A phenylalanine, set among acidic side chains on a β-sheet, marked the site that a nanobody addressed on ribosome-binding factor A from the Patescibacteria group. Every structure here, and every gain, loss or tie, was computed rather than measured.

Target: MFKKEKSQRQKRVSELIRQIASDFINTETNKTSLITVTHVDVAPNLSQAVLFVTVFPESAEESALNFLKRKRSEIKHAVKKNTKMKRIPFFDFEIDQGEKNHQKIEEISIKSRSKK

Starting nanobody: EVQLVESGGGLVQAGGSLRLSCAASGSTFIRVLQRWYRQAPGKQRELVASIRSDGVTYYVDSVKGRFTISRDNAENTLYLQMNSLKPEDTAVYYCWDRIWNDGKNKYWGQGTQVTVSS

In silico complex, binder last:
Amino acid sequence: MFKKEKSQRQKRVSELIRQIASDFINTETNKTSLITVTHVDVAPNLSQAVLFVTVFPESAEESALNFLKRKRSEIKHAVKKNTKMKRIPFFDFEIDQGEKNHQKIEEISIKSRSKK
Amino acid sequence: EVQLVESGGGLVQAGGSLRLSCAASGSTFIRVLQRWYRQAPGKQRELVASIRSDGVTYYVDSVKGRFTISRDNAENTLYLQMNSLKPEDTAVYYCWDRIWNDGKNKYWGQGTQVTVSS
């Protein structure tokens, strides 16, 4: 019985995807909005993943989601290039409502020294 | 196919309480994200509360401290405990569920009416 092994694999894959997707987004953004990947939830069969994001300003949430959907193939390529995964999940995106209270956004804003 | 059925709505006096339930029927695998929405007459549907698969919750400001979202994984049921109800809370309440499934993975319930009278 190996339920815990599958859960640990899901956790490891989720964190790996979060890191690579974060790096891709930081590289590809045009800096009109700040997109932060806060959590990744991967299906048990690893066929799909949902990337939870926060977006600053909040008014840019819809455009940020559309940007991410347009970049889906490039994010998939970045994950494939930087991992040994044979199959890369299909990526979908959701706004992380619980993290919108700006813990990550405040941290990044301080580092960027942007006054926005 | 997954179906979501809300219950627990009704007429209640201001200051009262109601507990909404959203039971999922059919074969479901694992939940990703669940939400309650509401829609008052003539207004757009608005988010009320959400709960992520890892238990992280969110509430809109107008209901913080009064409403509590929770779930019972064993019974496959989402709840919204509504306390200190106000006439402004009058709306049709909808549950929304995102699950891991082959094919369609986002589902809406049919809604349950909540009416708060003074």

Numbering ran sequentially along each chain, without an antibody scheme. Initially, the binder's Val32 and Arg52 lay against that phenylalanine, Phe52, while basic side chains paired with the target's Asp92, Glu94 and Asp96. Each set of binder substitutions was made on the working design, the best so far, and compared with it.

## Design 1

With S50D and R98K, predicted affinity fell. In CDR3, Lys98 kept arginine's salt bridges to target Asp92 and Glu94, but binder Lys106 lost its bridge to Asp92. The new Asp50 in CDR2 met target Gln97, possibly bringing unwelcome negative charge to an acidic surface.

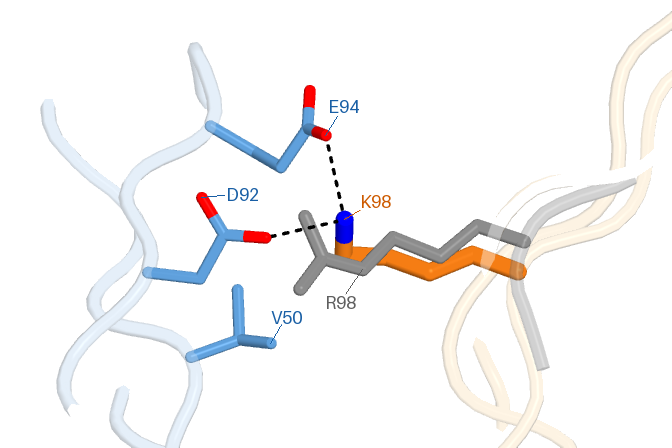
R98K beside target Val50, Asp92 and Glu94, with the old side chain gray, the new orange and target residues blue. Dashes in these pictures mark polar contacts in a single prediction; a bond that most other predictions lack is treated as absent in the text.

## Design 2

R31Q with K106R outperformed the start in silico and became the working design. Arg106 in CDR3 bridged both target Asp92 and Glu94, plausibly through its broader charged group, where lysine had reached only Asp92. Binder Arg98 released Glu94, and CDR3 gained hydrogen bonds to target Gln48. Gln31 in CDR1 made no lasting contact, though its contribution was not separated.

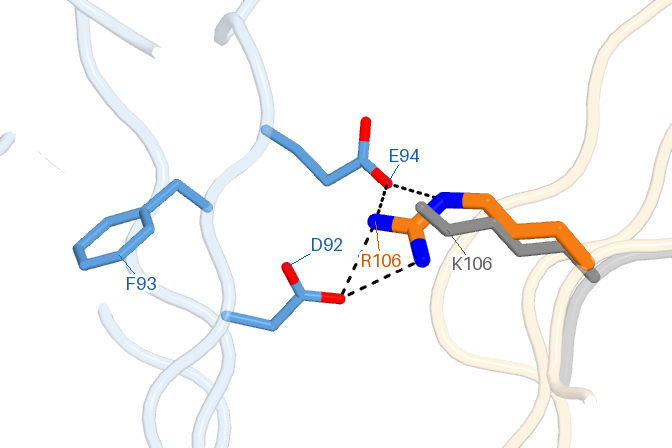
K106R with target Asp92, Phe93 and Glu94.

## Design 3

V32F and W100Y lowered predicted affinity sharply. Trp100 in CDR3 had covered target Asp41 to Pro44 and Gln48 to Val50, whereas the smaller tyrosine reached only Ser47 and Gln48. In CDR1, Phe32 lost valine's contact with target Phe52 and occupied part of tryptophan's former patch. Either change could have been responsible.

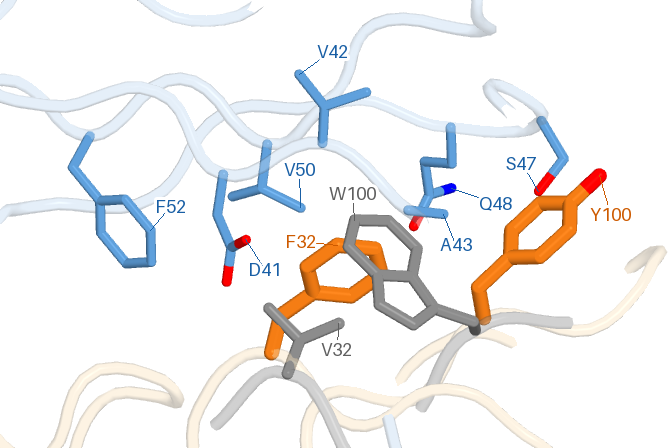
W100Y and V32F among target residues including Asp41, Ser47, Gln48, Val50 and Phe52.

## Design 4

The combination of S53N, Y58T and W100L underperformed badly in silico, yielding no reliable binding geometry. In CDR2, Ser53 had hydrogen-bonded to target Asp41, and Tyr58 had rested on target Gln97 and Gly98. Losing the broad indole of binder Trp100 was one plausible cause.

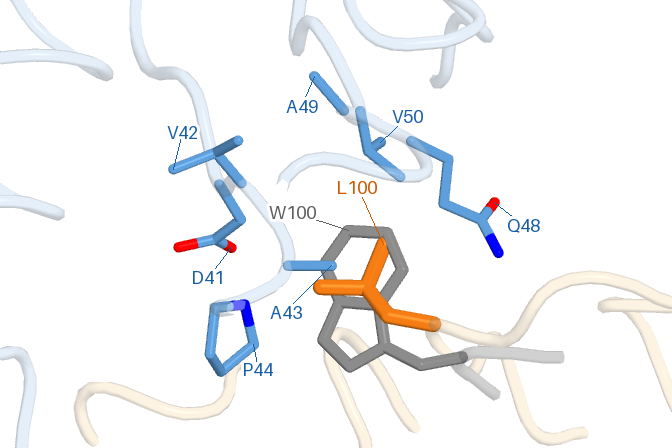
W100L with target Asp41 to Pro44 and Gln48 to Val50.

## Design 5

After V32I, R35A and R106F, predicted affinity fell steeply, and the binder could not be placed with confidence. Both replaced arginines had paired with target Glu94, so lost charge complementarity probably mattered. The effect of enlarging binder Val32 remained unknown.

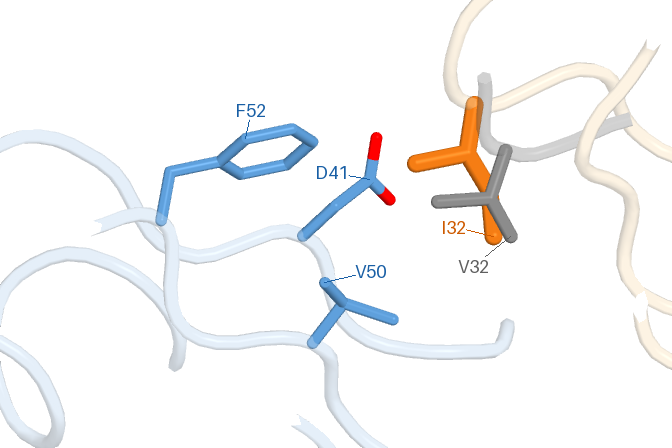
V32I near target Asp41, Val50 and Phe52.

## Design 6

V32L, R52I and R106P underperformed heavily in silico, leaving the complex uncertain. The two arginines had between them engaged target Asp92, Glu94 and Asp96. Neither replacement could form a salt bridge, and proline may also have distorted CDR3.

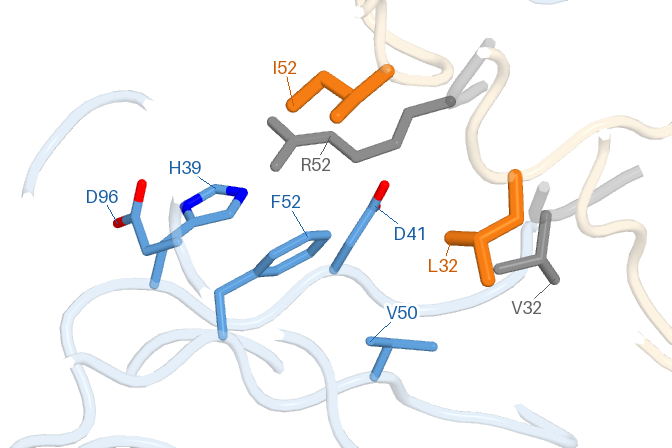
V32L and R52I with target His39, Asp41, Val50, Phe52 and Asp96.

## Design 7

Pairing Y58L with N101Q brought a large fall in predicted affinity and no dependable pose. Binder Tyr58 had offered a flat ring to target Gln97 and Gly98, while binder Asn101 had bonded to target Gln48 through its backbone. These contacts did not readily explain so large a loss.

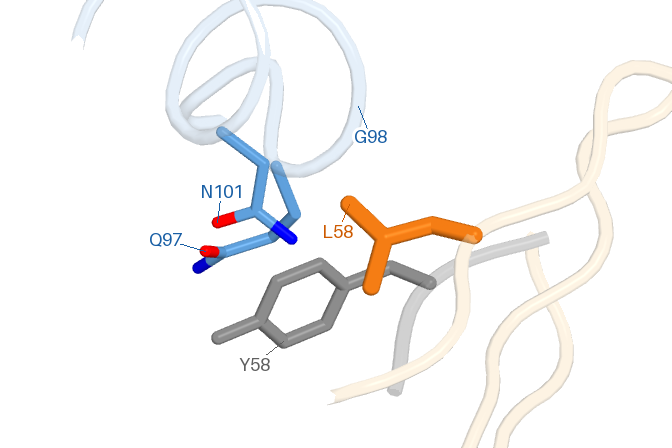
Y58L beside target Gln97, Gly98 and Asn101.

## Design 8

R98Y alone raised predicted affinity and was carried forward. Binder Arg98 had formed a salt bridge with target Asp92; tyrosine hydrogen-bonded to it instead and lay across target Val50, Asp92 and Glu94. Binder Trp96 also reached Glu94, although some packing on target Phe52 was lost. With binder Arg106 supplying charge nearby, a ring with a polar tip apparently suited this position better.

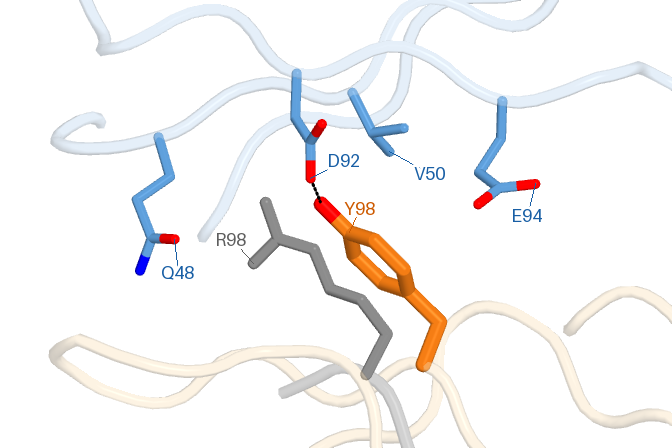
R98Y against target Gln48, Val50, Asp92 and Glu94.

## Design 9

With R35K and Y98W, the binder underperformed by a wide margin in silico. Its Trp98 covered the same residues as tyrosine but lacked the hydrogen bond to target Asp92. Lys35 in CDR1 kept the bridge to target Glu94 but lost arginine's hydrogen bond to Gln97. Preserving charge and aromaticity seemed insufficient without those bonds.

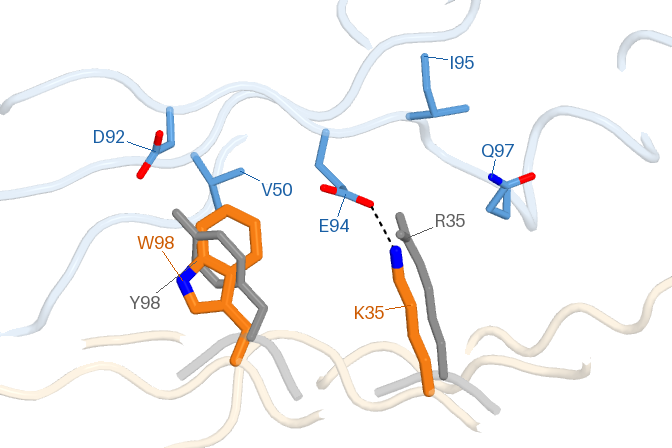
Y98W and R35K with target Val50, Asp92, Glu94, Ile95 and Gln97.

## Design 10

R35L, S50T and R52L sent predicted affinity far down, and no trustworthy arrangement emerged. Binder Ser50 had only grazed target Gln97, so the likelier cause was placing leucines where arginines had paired with target Glu94 and Asp96.

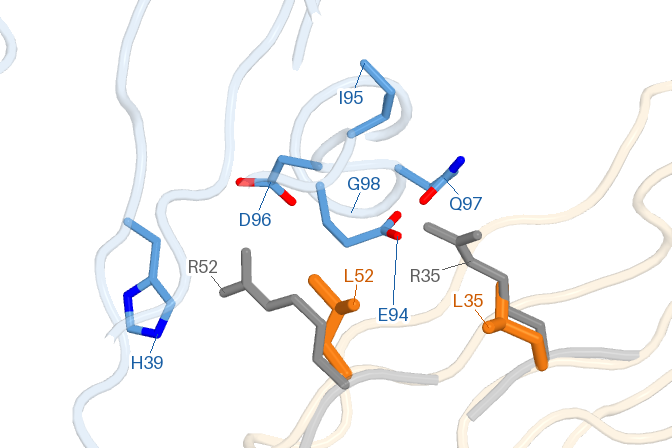
R52L and R35L laid onto the earlier design's pose, near target His39 and Glu94 to Gly98.

## Design 11

R52A with Y58S underperformed the working design in silico. Alanine gave up the salt bridge to target Asp96, while serine still touched target Gln97 but lost tyrosine's contact with target Lys100. Both shortened CDR2 side chains probably lacked the necessary reach.

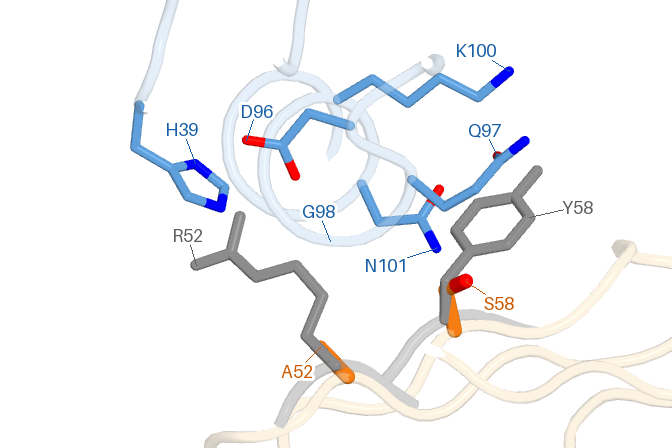
Y58S and R52A with target residues including Asp96, Gln97 and Lys100.

## Design 12

T28V left predicted affinity essentially unchanged and was not retained. Neither threonine nor the similarly sized valine held a persistent target contact from this CDR1 position.

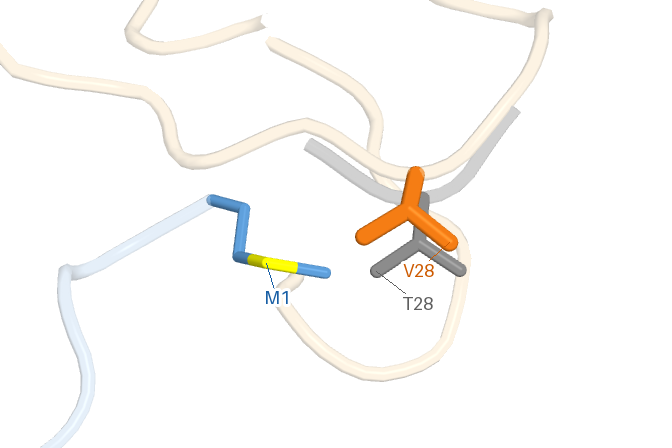
T28V near target Met1.

## Design 13

With F29S, T57Y and N101R, predicted affinity rose, giving a new working design. CDR1, whose Phe29 had only brushed target Phe2, now engaged the target's N-terminus. Binder Ser29 and Gln31 formed backbone-to-backbone hydrogen bonds with Met1, and binder Gln31 and Gln34 lay against Phe2.

Removing the bulky ring may have made room, although no substitution was isolated. Binder Tyr57 stayed peripheral, and binder Arg101 preserved the backbone bond to target Gln48.

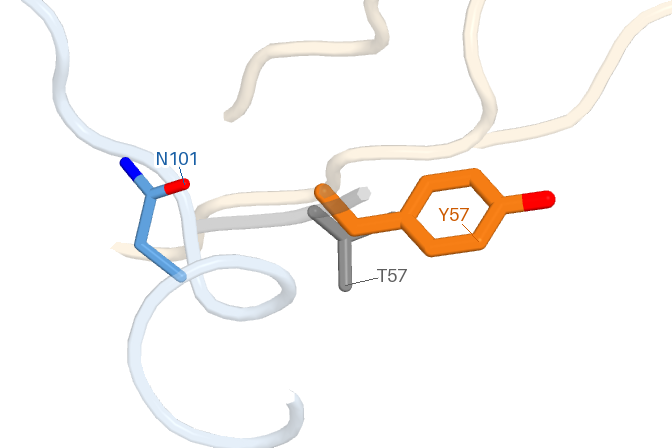
T57Y beside target Asn101.

## Design 14

The reversions S29F, Q31R and R106K underperformed in silico. Binder positions 29 and 31 lost their bonds to target Met1, and packing around Phe2 receded. Binder Lys106 kept the salt bridges but not arginine's hydrogen bond to the backbone of target Phe93. Either region could have accounted for the decline.

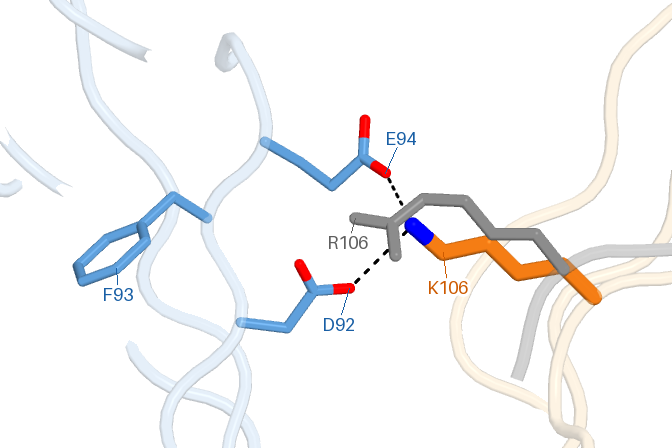
R106K with target Asp92, Phe93 and Glu94.

## Design 15

Under Q31I, W100I and R101L, predicted affinity fell greatly. Binder Ile100 reached only target Ala43 and Gln48, suggesting that a compact aliphatic group could not replace the indole. Binder Ile31 also let go of the target's N-terminus, and Leu101 lost the backbone bond to target Gln48.

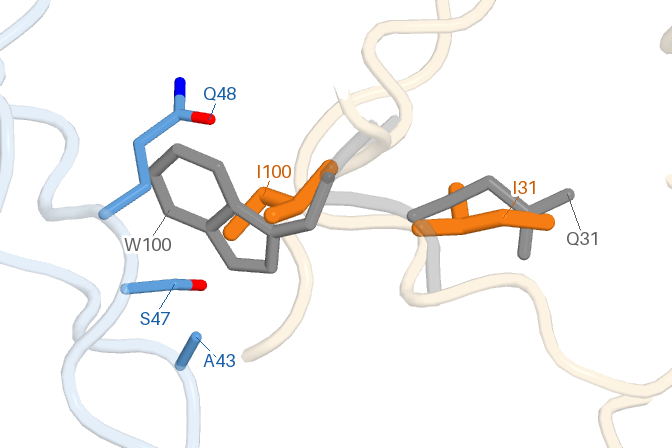
W100I and Q31I, with the old binder laid onto the new pose, near target Ala43, Ser47 and Gln48.

## Design 16

Y57W roughly matched the working design in silico, and tyrosine stayed. Either ring at this CDR2 position merely skimmed target Gly98, so the extra surface apparently found little use.

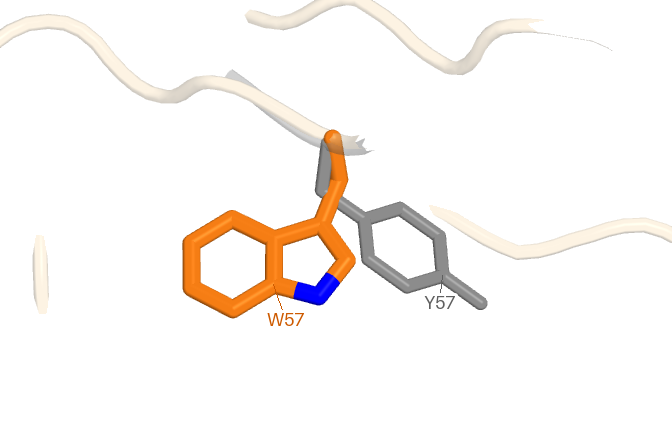
Y57W, with no target residue close enough to be drawn.

## Design 17

S29T, L33F and D54W lowered predicted affinity. Both new rings improved on marginal contacts, binder Phe33 settling on target Phe52 and Glu94, and binder Trp54 on target His39 and Phe52. However, binder positions 29 and 31 lost their bonds to target Met1 as the N-terminal contacts rearranged, which may have outweighed the added packing.

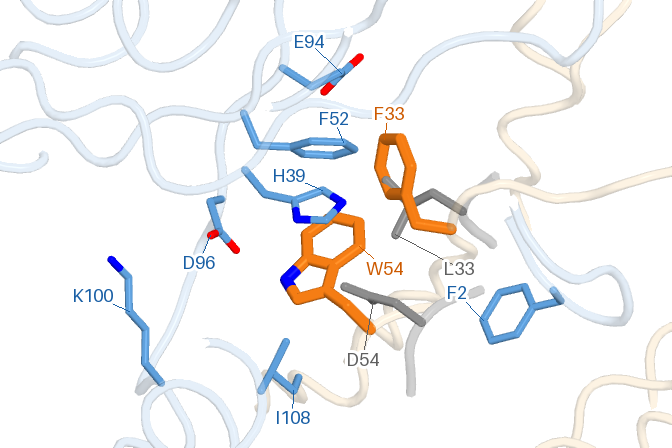
D54W and L33F among target residues including Phe2, His39, Phe52 and Glu94.

## Design 18

Q31R and R106K, with binder Ser29 retained, underperformed in silico. Binder positions 29 and 31 again released target Met1, and Lys106 lacked the bond to target Phe93. Serine thus seemed insufficient to hold the N-terminal arrangement by itself.

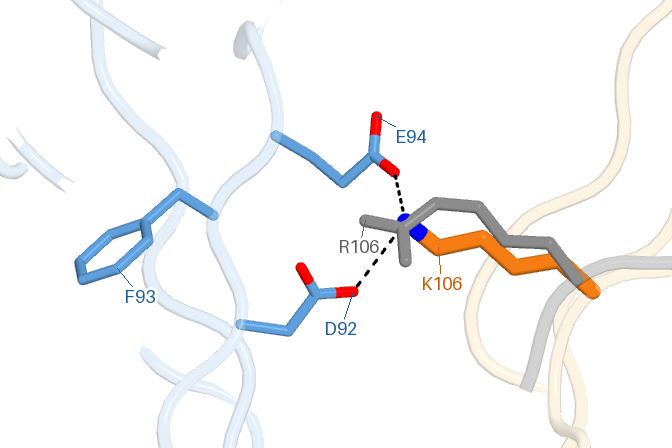
R106K beside target Asp92, Phe93 and Glu94.

## What the predictions favored

Design 13 was the best overall and far outperformed the start in silico. It carried F29S, R31Q, T57Y, R98Y, N101R and K106R.

Final nanobody: EVQLVESGGGLVQAGGSLRLSCAASGSTSIQVLQRWYRQAPGKQRELVASIRSDGVYYYVDSVKGRFTISRDNAENTLYLQMNSLKPEDTAVYYCWDYIWRDGKNRYWGQGTQVTVSS

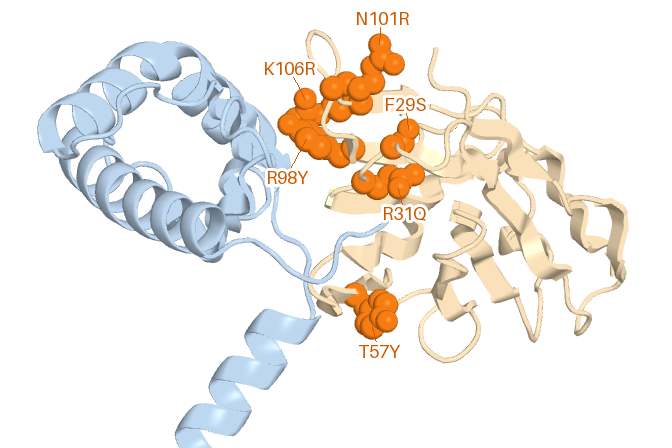
The final complex, with the target pale blue, the binder pale orange and side chains that differ from the start as orange spheres.

The predictions favored arginines at binder positions 35, 52 and 106, facing the target's acidic row of Asp92, Glu94 and Asp96. Beside them, binder Tyr98 combined packing with a hydrogen bond and was the only gain traced to a single substitution. Binder Trp100 supplied broad cover between target Asp41 and Val50, while binder Val32 and Tyr58 met target Phe52 and Gln97, respectively. A small Ser29 and a neutral, polar Gln31 in CDR1 accompanied capture of the target's N-terminus.

Binder positions 28 and 57 tolerated conservative changes without benefit. Designs that removed the interface arginines, shrank Trp100 or Tyr58, enlarged Val32 or added rings near target Phe52 all lost predicted affinity. Those were the changes to avoid, although each was tested only alongside other substitutions.